# Reshaping an antibody against a Natronomonas DUF7124 protein

A tryptophan sits on a helix at this site, beside a second helix and a few strands. The target is a DUF7124 domain-containing protein from Natronomonas, and the binder is an antibody Fv, numbered sequentially along each chain. All structures and binding outcomes here are computed, with no experiment behind them.

Target: MTDDAERITLAFELAALERLADPAGVIRDTMGWTSHLGIISDEPTHLVRKRARDYGFNPDFLPGPRSRHESLPKVKGQPEHDADRYILVAAHDDIEDAAERHGWEYRPVAEAAETAGWVLATETDDDEEHTGWP

Starting Fv: VH: EVQLQQSGAELVKPGASVKLSCKASGYTFTLYGIHWVKQRPGRGLEWIGRINPNNGNTKYNEKFKSKATLTVDKPSSTAYMQLSSLTSEDSAVYYCARTKHPLLPHFDYWGQGTTLTVSS VL: QAVVTQESALTTSPGETVTLTCRSSTGAVTKSHDANWVQEKPDHLFTGLIGGTNRRTPGVPARFSGSLIGNKAALTITGAQTEDEAIYFCALLYGGVFVFGGGTKLTVL

A model of the two together, with the target as the first chain:
Amino acid sequence: MTDDAERITLAFELAALERLADPAGVIRDTMGWTSHLGIISDEPTHLVRKRARDYGFNPDFLPGPRSRHESLPKVKGQPEHDADRYILVAAHDDIEDAAERHGWEYRPVAEAAETAGWVLATETDDDEEHTGWP
Amino acid sequence: EVQLQQSGAELVKPGASVKLSCKASGYTFTLYGIHWVKQRPGRGLEWIGRINPNNGNTKYNEKFKSKATLTVDKPSSTAYMQLSSLTSEDSAVYYCARTKHPLLPHFDYWGQGTTLTVSS
Amino acid sequence: QAVVTQESALTTSPGETVTLTCRSSTGAVTKSHDANWVQEKPDHLFTGLIGGTNRRTPGVPARFSGSLIGNKAALTITGAQTEDEAIYFCALLYGGVFVFGGGTKLTVL
Repeated sequence: MTDDAERITLAFELAALERLADPAGVIRDTMGWTSHLGIISDEPTHLVRKRARDYGFNPDFLPGPRSRHESLPKVKGQPEHDADRYILVAAHDDIEDAAERHGWEYRPVAEAAETAGWVLATETDDDEEHTGWP
Repeated sequence: EVQLQQSGAELVKPGASVKLSCKASGYTFTLYGIHWVKQRPGRGLEWIGRINPNNGNTKYNEKFKSKATLTVDKPSSTAYMQLSSLTSEDSAVYYCARTKHPLLPHFDYWGQGTTLTVSS
Repeated sequence: QAVVTQESALTTSPGETVTLTCRSSTGAVTKSHDANWVQEKPDHLFTGLIGGTNRRTPGVPARFSGSLIGNKAALTITGAQTEDEAIYFCALLYGGVFVFGGGTKLTVL
């Protein structure tokens, strides 16, 4: 109806969703103002789809056989995801340059949470991986 | 039509508390951030804080953490700001303002302001 | 807390191009500061003009544009009009906290 409606395609890295205390709630929040909402990940698609089901949502796009880096231009190039702005909420900074190069506005998940009022999960278990035991 | 209708002017005594309101209409209240801003004559604008109406999560300017409390009432689409322990420094015009897309805060509509006068 | 600095006043004429700037005490203004520009007209009439550095609010005239120039956020009015006489505030985002500049009073003579 209105030419003034700004269409948004939002991608979450799967790892970013995992950093949130309530990923399902965040997804419900973002579904209300995005035109297209999906997940990018280097994980196999069946695992990503299972996590989306656990969050209670059917993504508009999933990684398929593509890496995170390959997904950025591919999603943007598909007419069914056409939008005025393309936003990436990410846990990893290694994708930042690629995101900006392909016209995605990069947002680290911690900063996104502070801005939007989303709650981060408590982080505890990564410290044990560095113990070095055989 | 998007509107943010603020409560009327307040005249209060030092030490009291006041609760200002901002009633939203014309849009889905829970999808946009609500921010509160203070303006004193000739002093520009001070950002007080914001609330995510969907979950009640707040963020405050450090200066205002002990002064202001932000809440919402979803059924009435109304945001509130309570100011406590009022002094003459709290005399100002207070605005509520909306940001499009909570993740991508972009101020668009502002309320008309509520004048608060703290006087003995 | 960061300090956001704007010109206190600028004068221009109808038809001229004028640029208002917004400086951060913490260093260069980047896209992650999500610069916003807000216009205050007489009787406390506030309108959001620009957000996300360069994204015009729907309904705002095309003569208003936002950008990053040299380490600052900038609001450019191309072909200023008499009704553009107003106070213009920028706001920069720091970890979920907005900081407003002191405002620029634009006079159009």

Initially, heavy-chain CDR-H3 lies against the target's W33, while CDR-H2 hydrogen-bonds to the target backbone from E114 to G117.

## Variant 1

Note on heavy-chain L103Y and P105I with light-chain L93I: predicted binding drops sharply. In CDR-H3, L103 nestles among the target's W33, A112 and W118. Tyrosine keeps only W33 of these and shifts toward T115 and A116, perhaps too bulky for the hollow. Both isoleucines lose touch with target T115, and CDR-H2 gives up backbone hydrogen bonds.

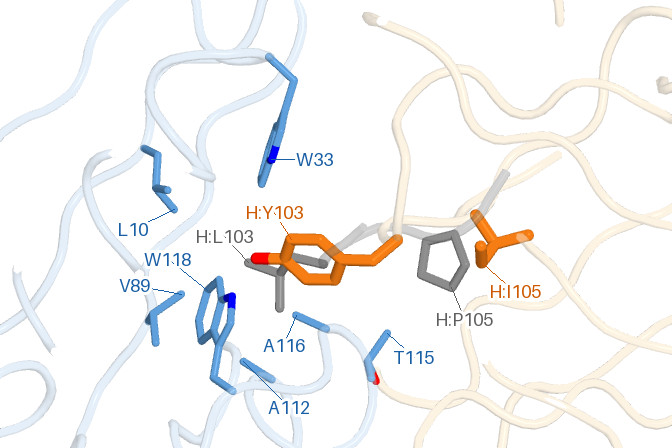
Heavy-chain L103Y and P105I near target W33, T115 and W118, with old side chains gray, new ones orange and target residues blue. Throughout, dashed lines are the polar contacts of just the one model drawn; the description keeps to bonds found in a majority of the models.

## Variant 2

Should heavy-chain H101Y and P102S be made, modelled recognition will improve. Y101 keeps the target's W33 but leaves I8. S102 trades W33 for a hydrogen bond to target D29, and heavy-chain L104 now reaches W33. A hydroxyl suits that carboxylate, though neither swap is tested alone. This becomes the running best.

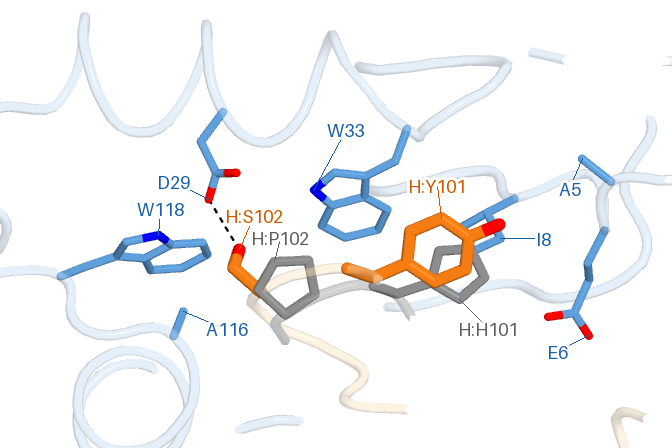
Heavy-chain H101Y and P102S near target I8, D29 and W33.

## Variant 3

The binder bearing heavy-chain N57I and light-chain L93E is predicted to engage far less tightly than the running best. I57 adds target V119 to its G117 contact, and E93 hydrogen-bonds to target T115. However, light-chain D34 loses its salt bridge to target R85, and light-chain G96 its bond to T115. Placing an acid near the target's E111 and E114 may also be costly.

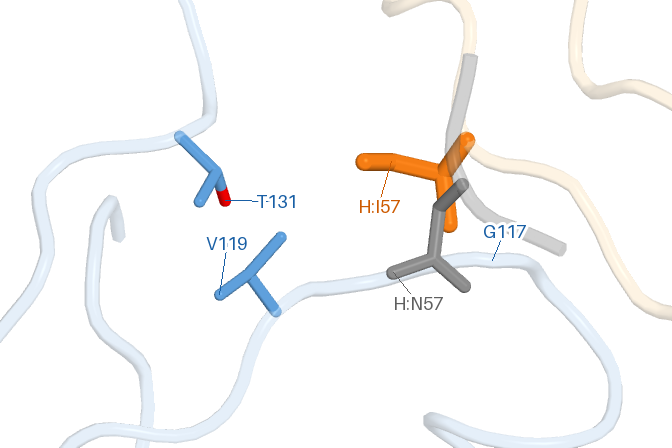
Heavy-chain N57I beside target G117 and V119.

## Variant 4

Note on heavy-chain L103I with light-chain D34Q and G96L: computed binding falls steeply. I103 keeps the leucine's partners and adds target I87, but neutral Q34 forfeits salt bridges to target R85 and R107. L96 rests against target E111 and E114 instead of bonding to T115. The pose shifts, and CDR-H2 loses backbone hydrogen bonds.

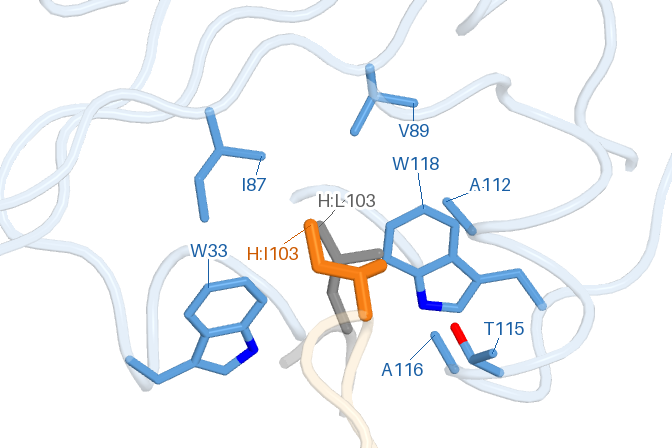
Heavy-chain L103I among target W33, I87, A112 and W118.

## Variant 5

With heavy-chain Y32P and S102P plus light-chain G95Y, expect recognition to improve. The restored P102 exchanges target D29 for W33, so the serine's hydrogen bond is evidently dispensable. In CDR-L3, Y95 settles against target E111, which glycine only grazed. P32 makes no lasting contact, though its neighbor, heavy-chain L31, regains target G32. All three swaps carry forward.

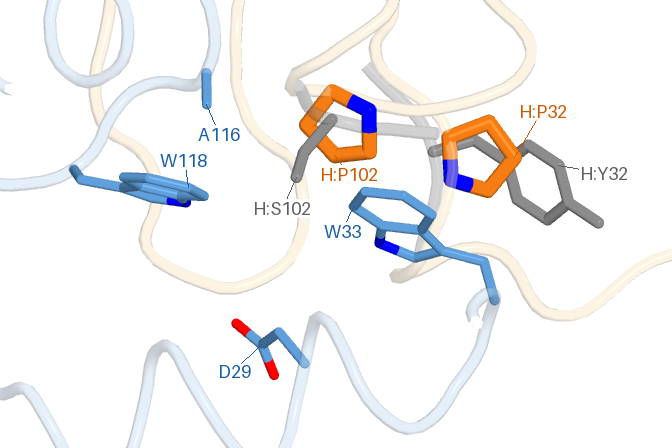
Heavy-chain S102P and Y32P, with target D29, W33 and A116.

## Variant 6

The binder bearing heavy-chain Y101V and light-chain D34W and G96R is modelled as much weaker than the running best. R96 gains a salt bridge to target E114, but W34 merely leans on R107, where aspartate paired charges. The smaller V101 misses target I8. The pose moves, and heavy-chain L103 loses target W118.

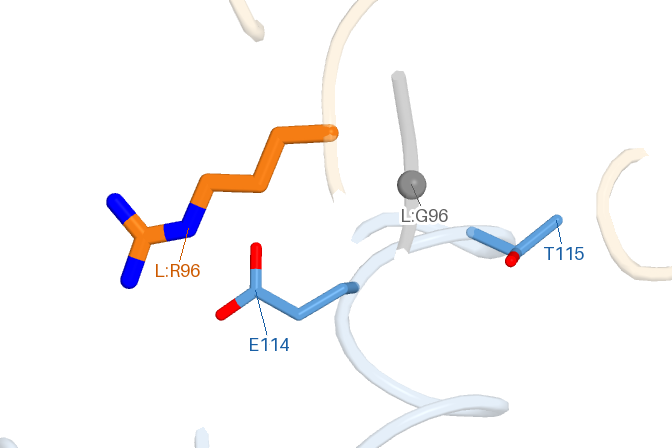
Light-chain G96R beside target E114 and T115.

## Variant 7

Note on heavy-chain N52G and K59V with light-chain P58S: predicted binding goes down heavily. Glycine has no amide side chain to bond with the target's A116 backbone, and valine cannot pair with E114. Heavy-chain N55 and N57 also release target G117, suggesting that CDR-H2 grips as a unit. S58 leaves target D4 and just brushes D3.

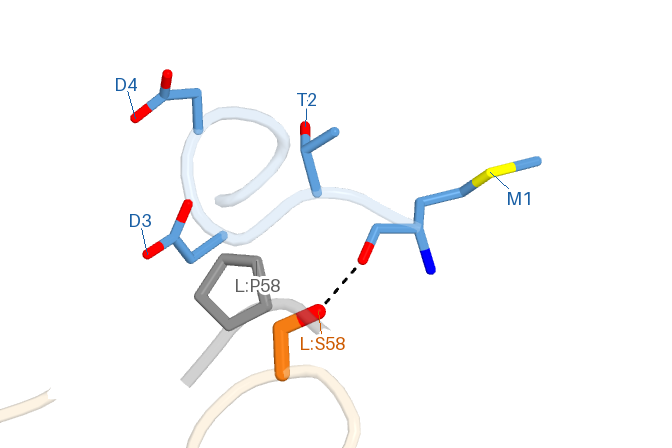
Light-chain P58S near target D3 and D4.

## Variant 8

Make heavy-chain T99S and P102K with light-chain A35V, and computed recognition improves. K102 forms a salt bridge with target D29 while retaining A116, as befits a long aliphatic stem with a charged tip. S99 and V35 stay off the target, so any contribution is presumably indirect. New hydrogen bonds join heavy-chain N52 to target G117, heavy-chain Y101 to E6, and light-chain R55 to D84. This is now the running best.

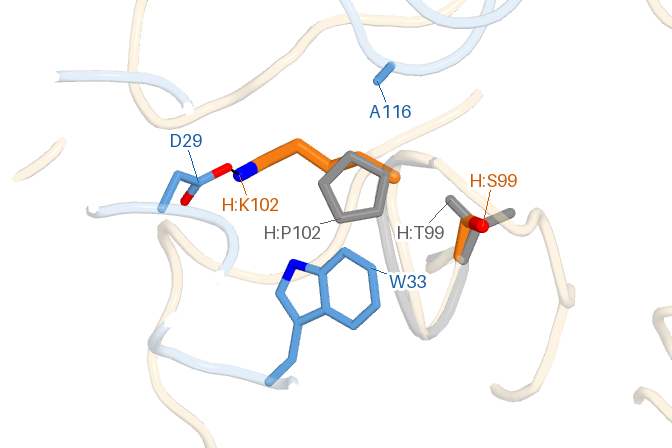
Heavy-chain P102K and T99S, with target D29, W33 and A116.

## Variant 9

The binder bearing heavy-chain N57Y and light-chain G96S is expected to hold far less tightly than the running best. Y57 reaches target V119, and S96 hydrogen-bonds to target E114. The recently gained bonds to target E6 and D84 vanish, but the contacts don't really explain so large a drop.

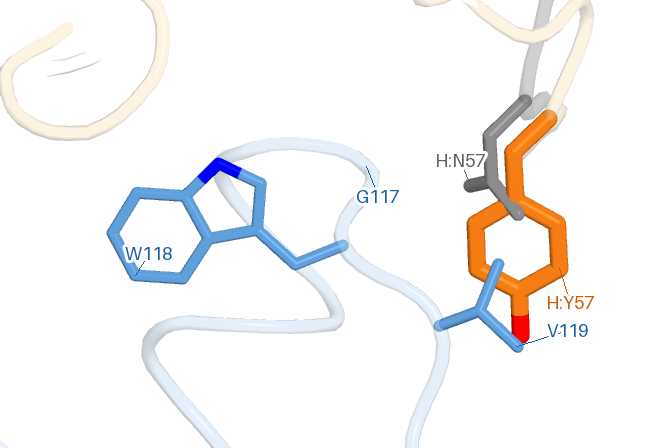
Heavy-chain N57Y near target G117, W118 and V119.

## Variant 10

Note on heavy-chain R50I and K102L: modelled binding goes down. I50 cannot donate the arginine's hydrogen bonds to the target's E114 and T115 backbone, and L102 drops the D29 salt bridge. Both touch W133 in the target's tail, apparently poor compensation. Heavy-chain N52 and N55 lose their backbone bonds too.

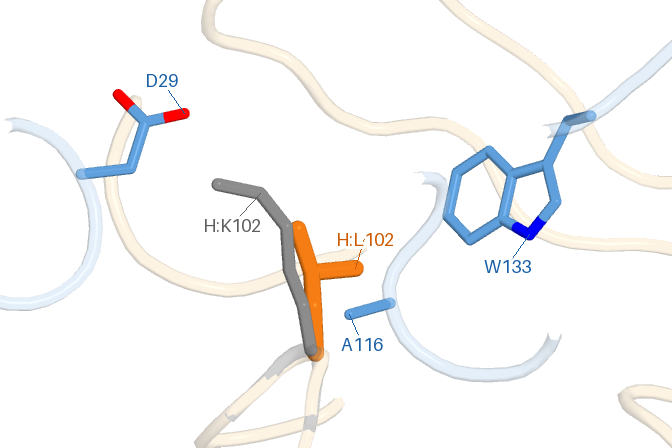
Heavy-chain K102L with target D29, A116 and W133.

## Variant 11

Should heavy-chain L104D and light-chain D34P and L93A be made, predicted recognition will deteriorate. D104 pairs with target R85, but abandons the leucine's nonpolar contact with I87 and approaches the like-charged E105. P34 surrenders the bridge to target R107, and A93 no longer reaches T115.

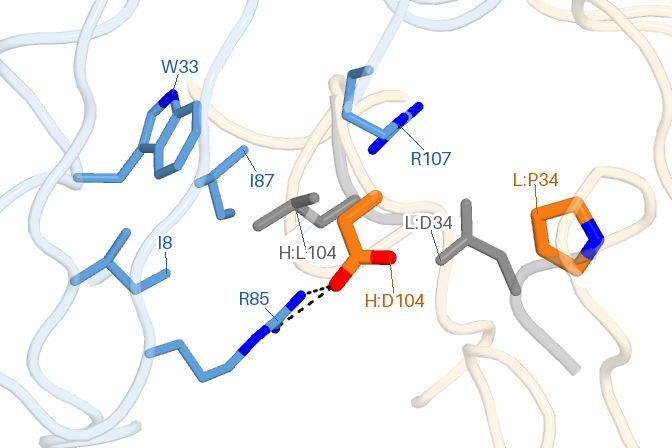
Heavy-chain L104D and light-chain D34P, with target R85, I87 and R107.

## Variant 12

The binder bearing heavy-chain R50K and light-chain R55E is computed to engage less tightly than the running best. K50 preserves the bonds to the target's E114 and T115 backbone. The charge reversal in CDR-L2 looks the likelier cause: R55 bridges target E6 and E105 and bonds to D84, whereas E55 loses all three links and faces E6 with a like charge.

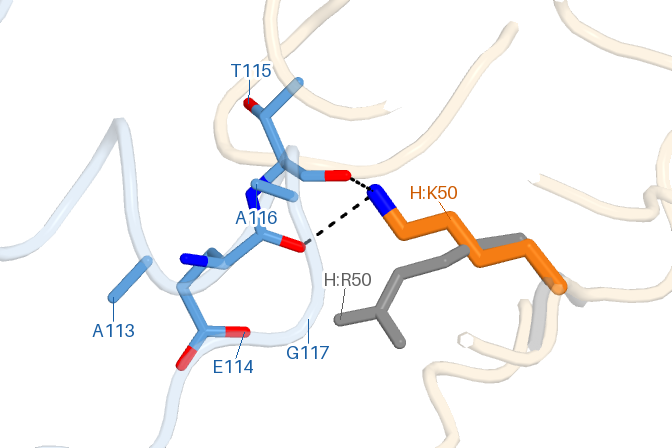
Heavy-chain R50K beside target E114 and T115.

## Variant 13

Note on heavy-chain N52F, L103M and Y109D: expected binding declines. Flexible M103 retains the leucine's partners and adds target V89 and A116. F52 touches target A116 but cannot hydrogen-bond, and heavy-chain N55 and N57 slip off G117, which may outweigh the extra packing. Position 109 stays clear of the target.

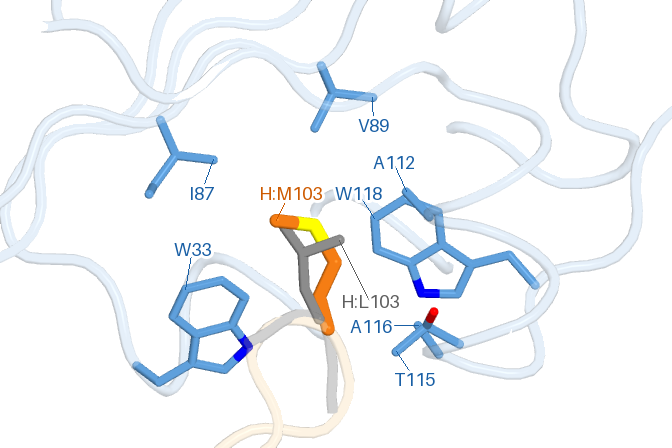
Heavy-chain L103M among target W33, V89, A112 and W118.

## Variant 14

Should heavy-chain L31Y and N57K and light-chain R55F be made, modelled recognition will deteriorate greatly. Y31 loses target G32, and K57 only skims G117. F55 still lies against target R85 but has none of the arginine's polar links. Heavy-chain R50 and N52 also shed backbone bonds.

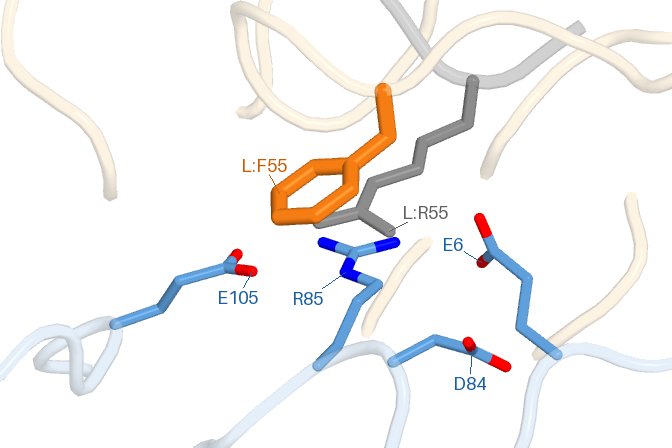
Light-chain R55F with target E6, D84, R85 and E105.

## What this target wants

The overall best is variant 8, with a confidently modelled interface and predicted binding far above the start. It carries heavy-chain Y32P, T99S, H101Y and P102K, and light-chain A35V and G95Y.

Final Fv: VH: EVQLQQSGAELVKPGASVKLSCKASGYTFTLPGIHWVKQRPGRGLEWIGRINPNNGNTKYNEKFKSKATLTVDKPSSTAYMQLSSLTSEDSAVYYCARSKYKLLPHFDYWGQGTTLTVSS VL: QAVVTQESALTTSPGETVTLTCRSSTGAVTKSHDVNWVQEKPDHLFTGLIGGTNRRTPGVPARFSGSLIGNKAALTITGAQTEDEAIYFCALLYYGVFVFGGGTKLTVL

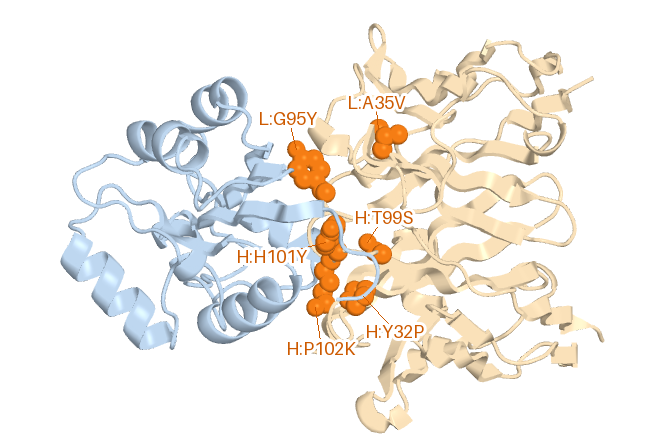
The final complex, with the target pale blue, the binder pale orange and side chains changed from the start as orange spheres.

Because swaps always come in groups, individual preferences are inferences. The predictions favor a nonpolar CDR-H3 core, with heavy-chain L103 among target W33, A112 and W118, L104 against I87, and Y101 spanning W33, I8 and E6. They also favor hydrogen-bond donors at heavy-chain 50, 52 and 55, facing the target's E114 to G117 backbone.

Around these, complementary charges fare best: heavy-chain K102 to target D29, heavy-chain K59 to E114, light-chain R55 to E6 and E105, and light-chain D34 to R107. Light-chain L93 and Y95 cover target T115 and E111.

Avoid trading those polar links for extra hydrophobic contact, or putting acids beside the target's own. Be wary, too, of replacing heavy-chain N57 or light-chain G96, since every variant that does so is predicted to bind much more weakly.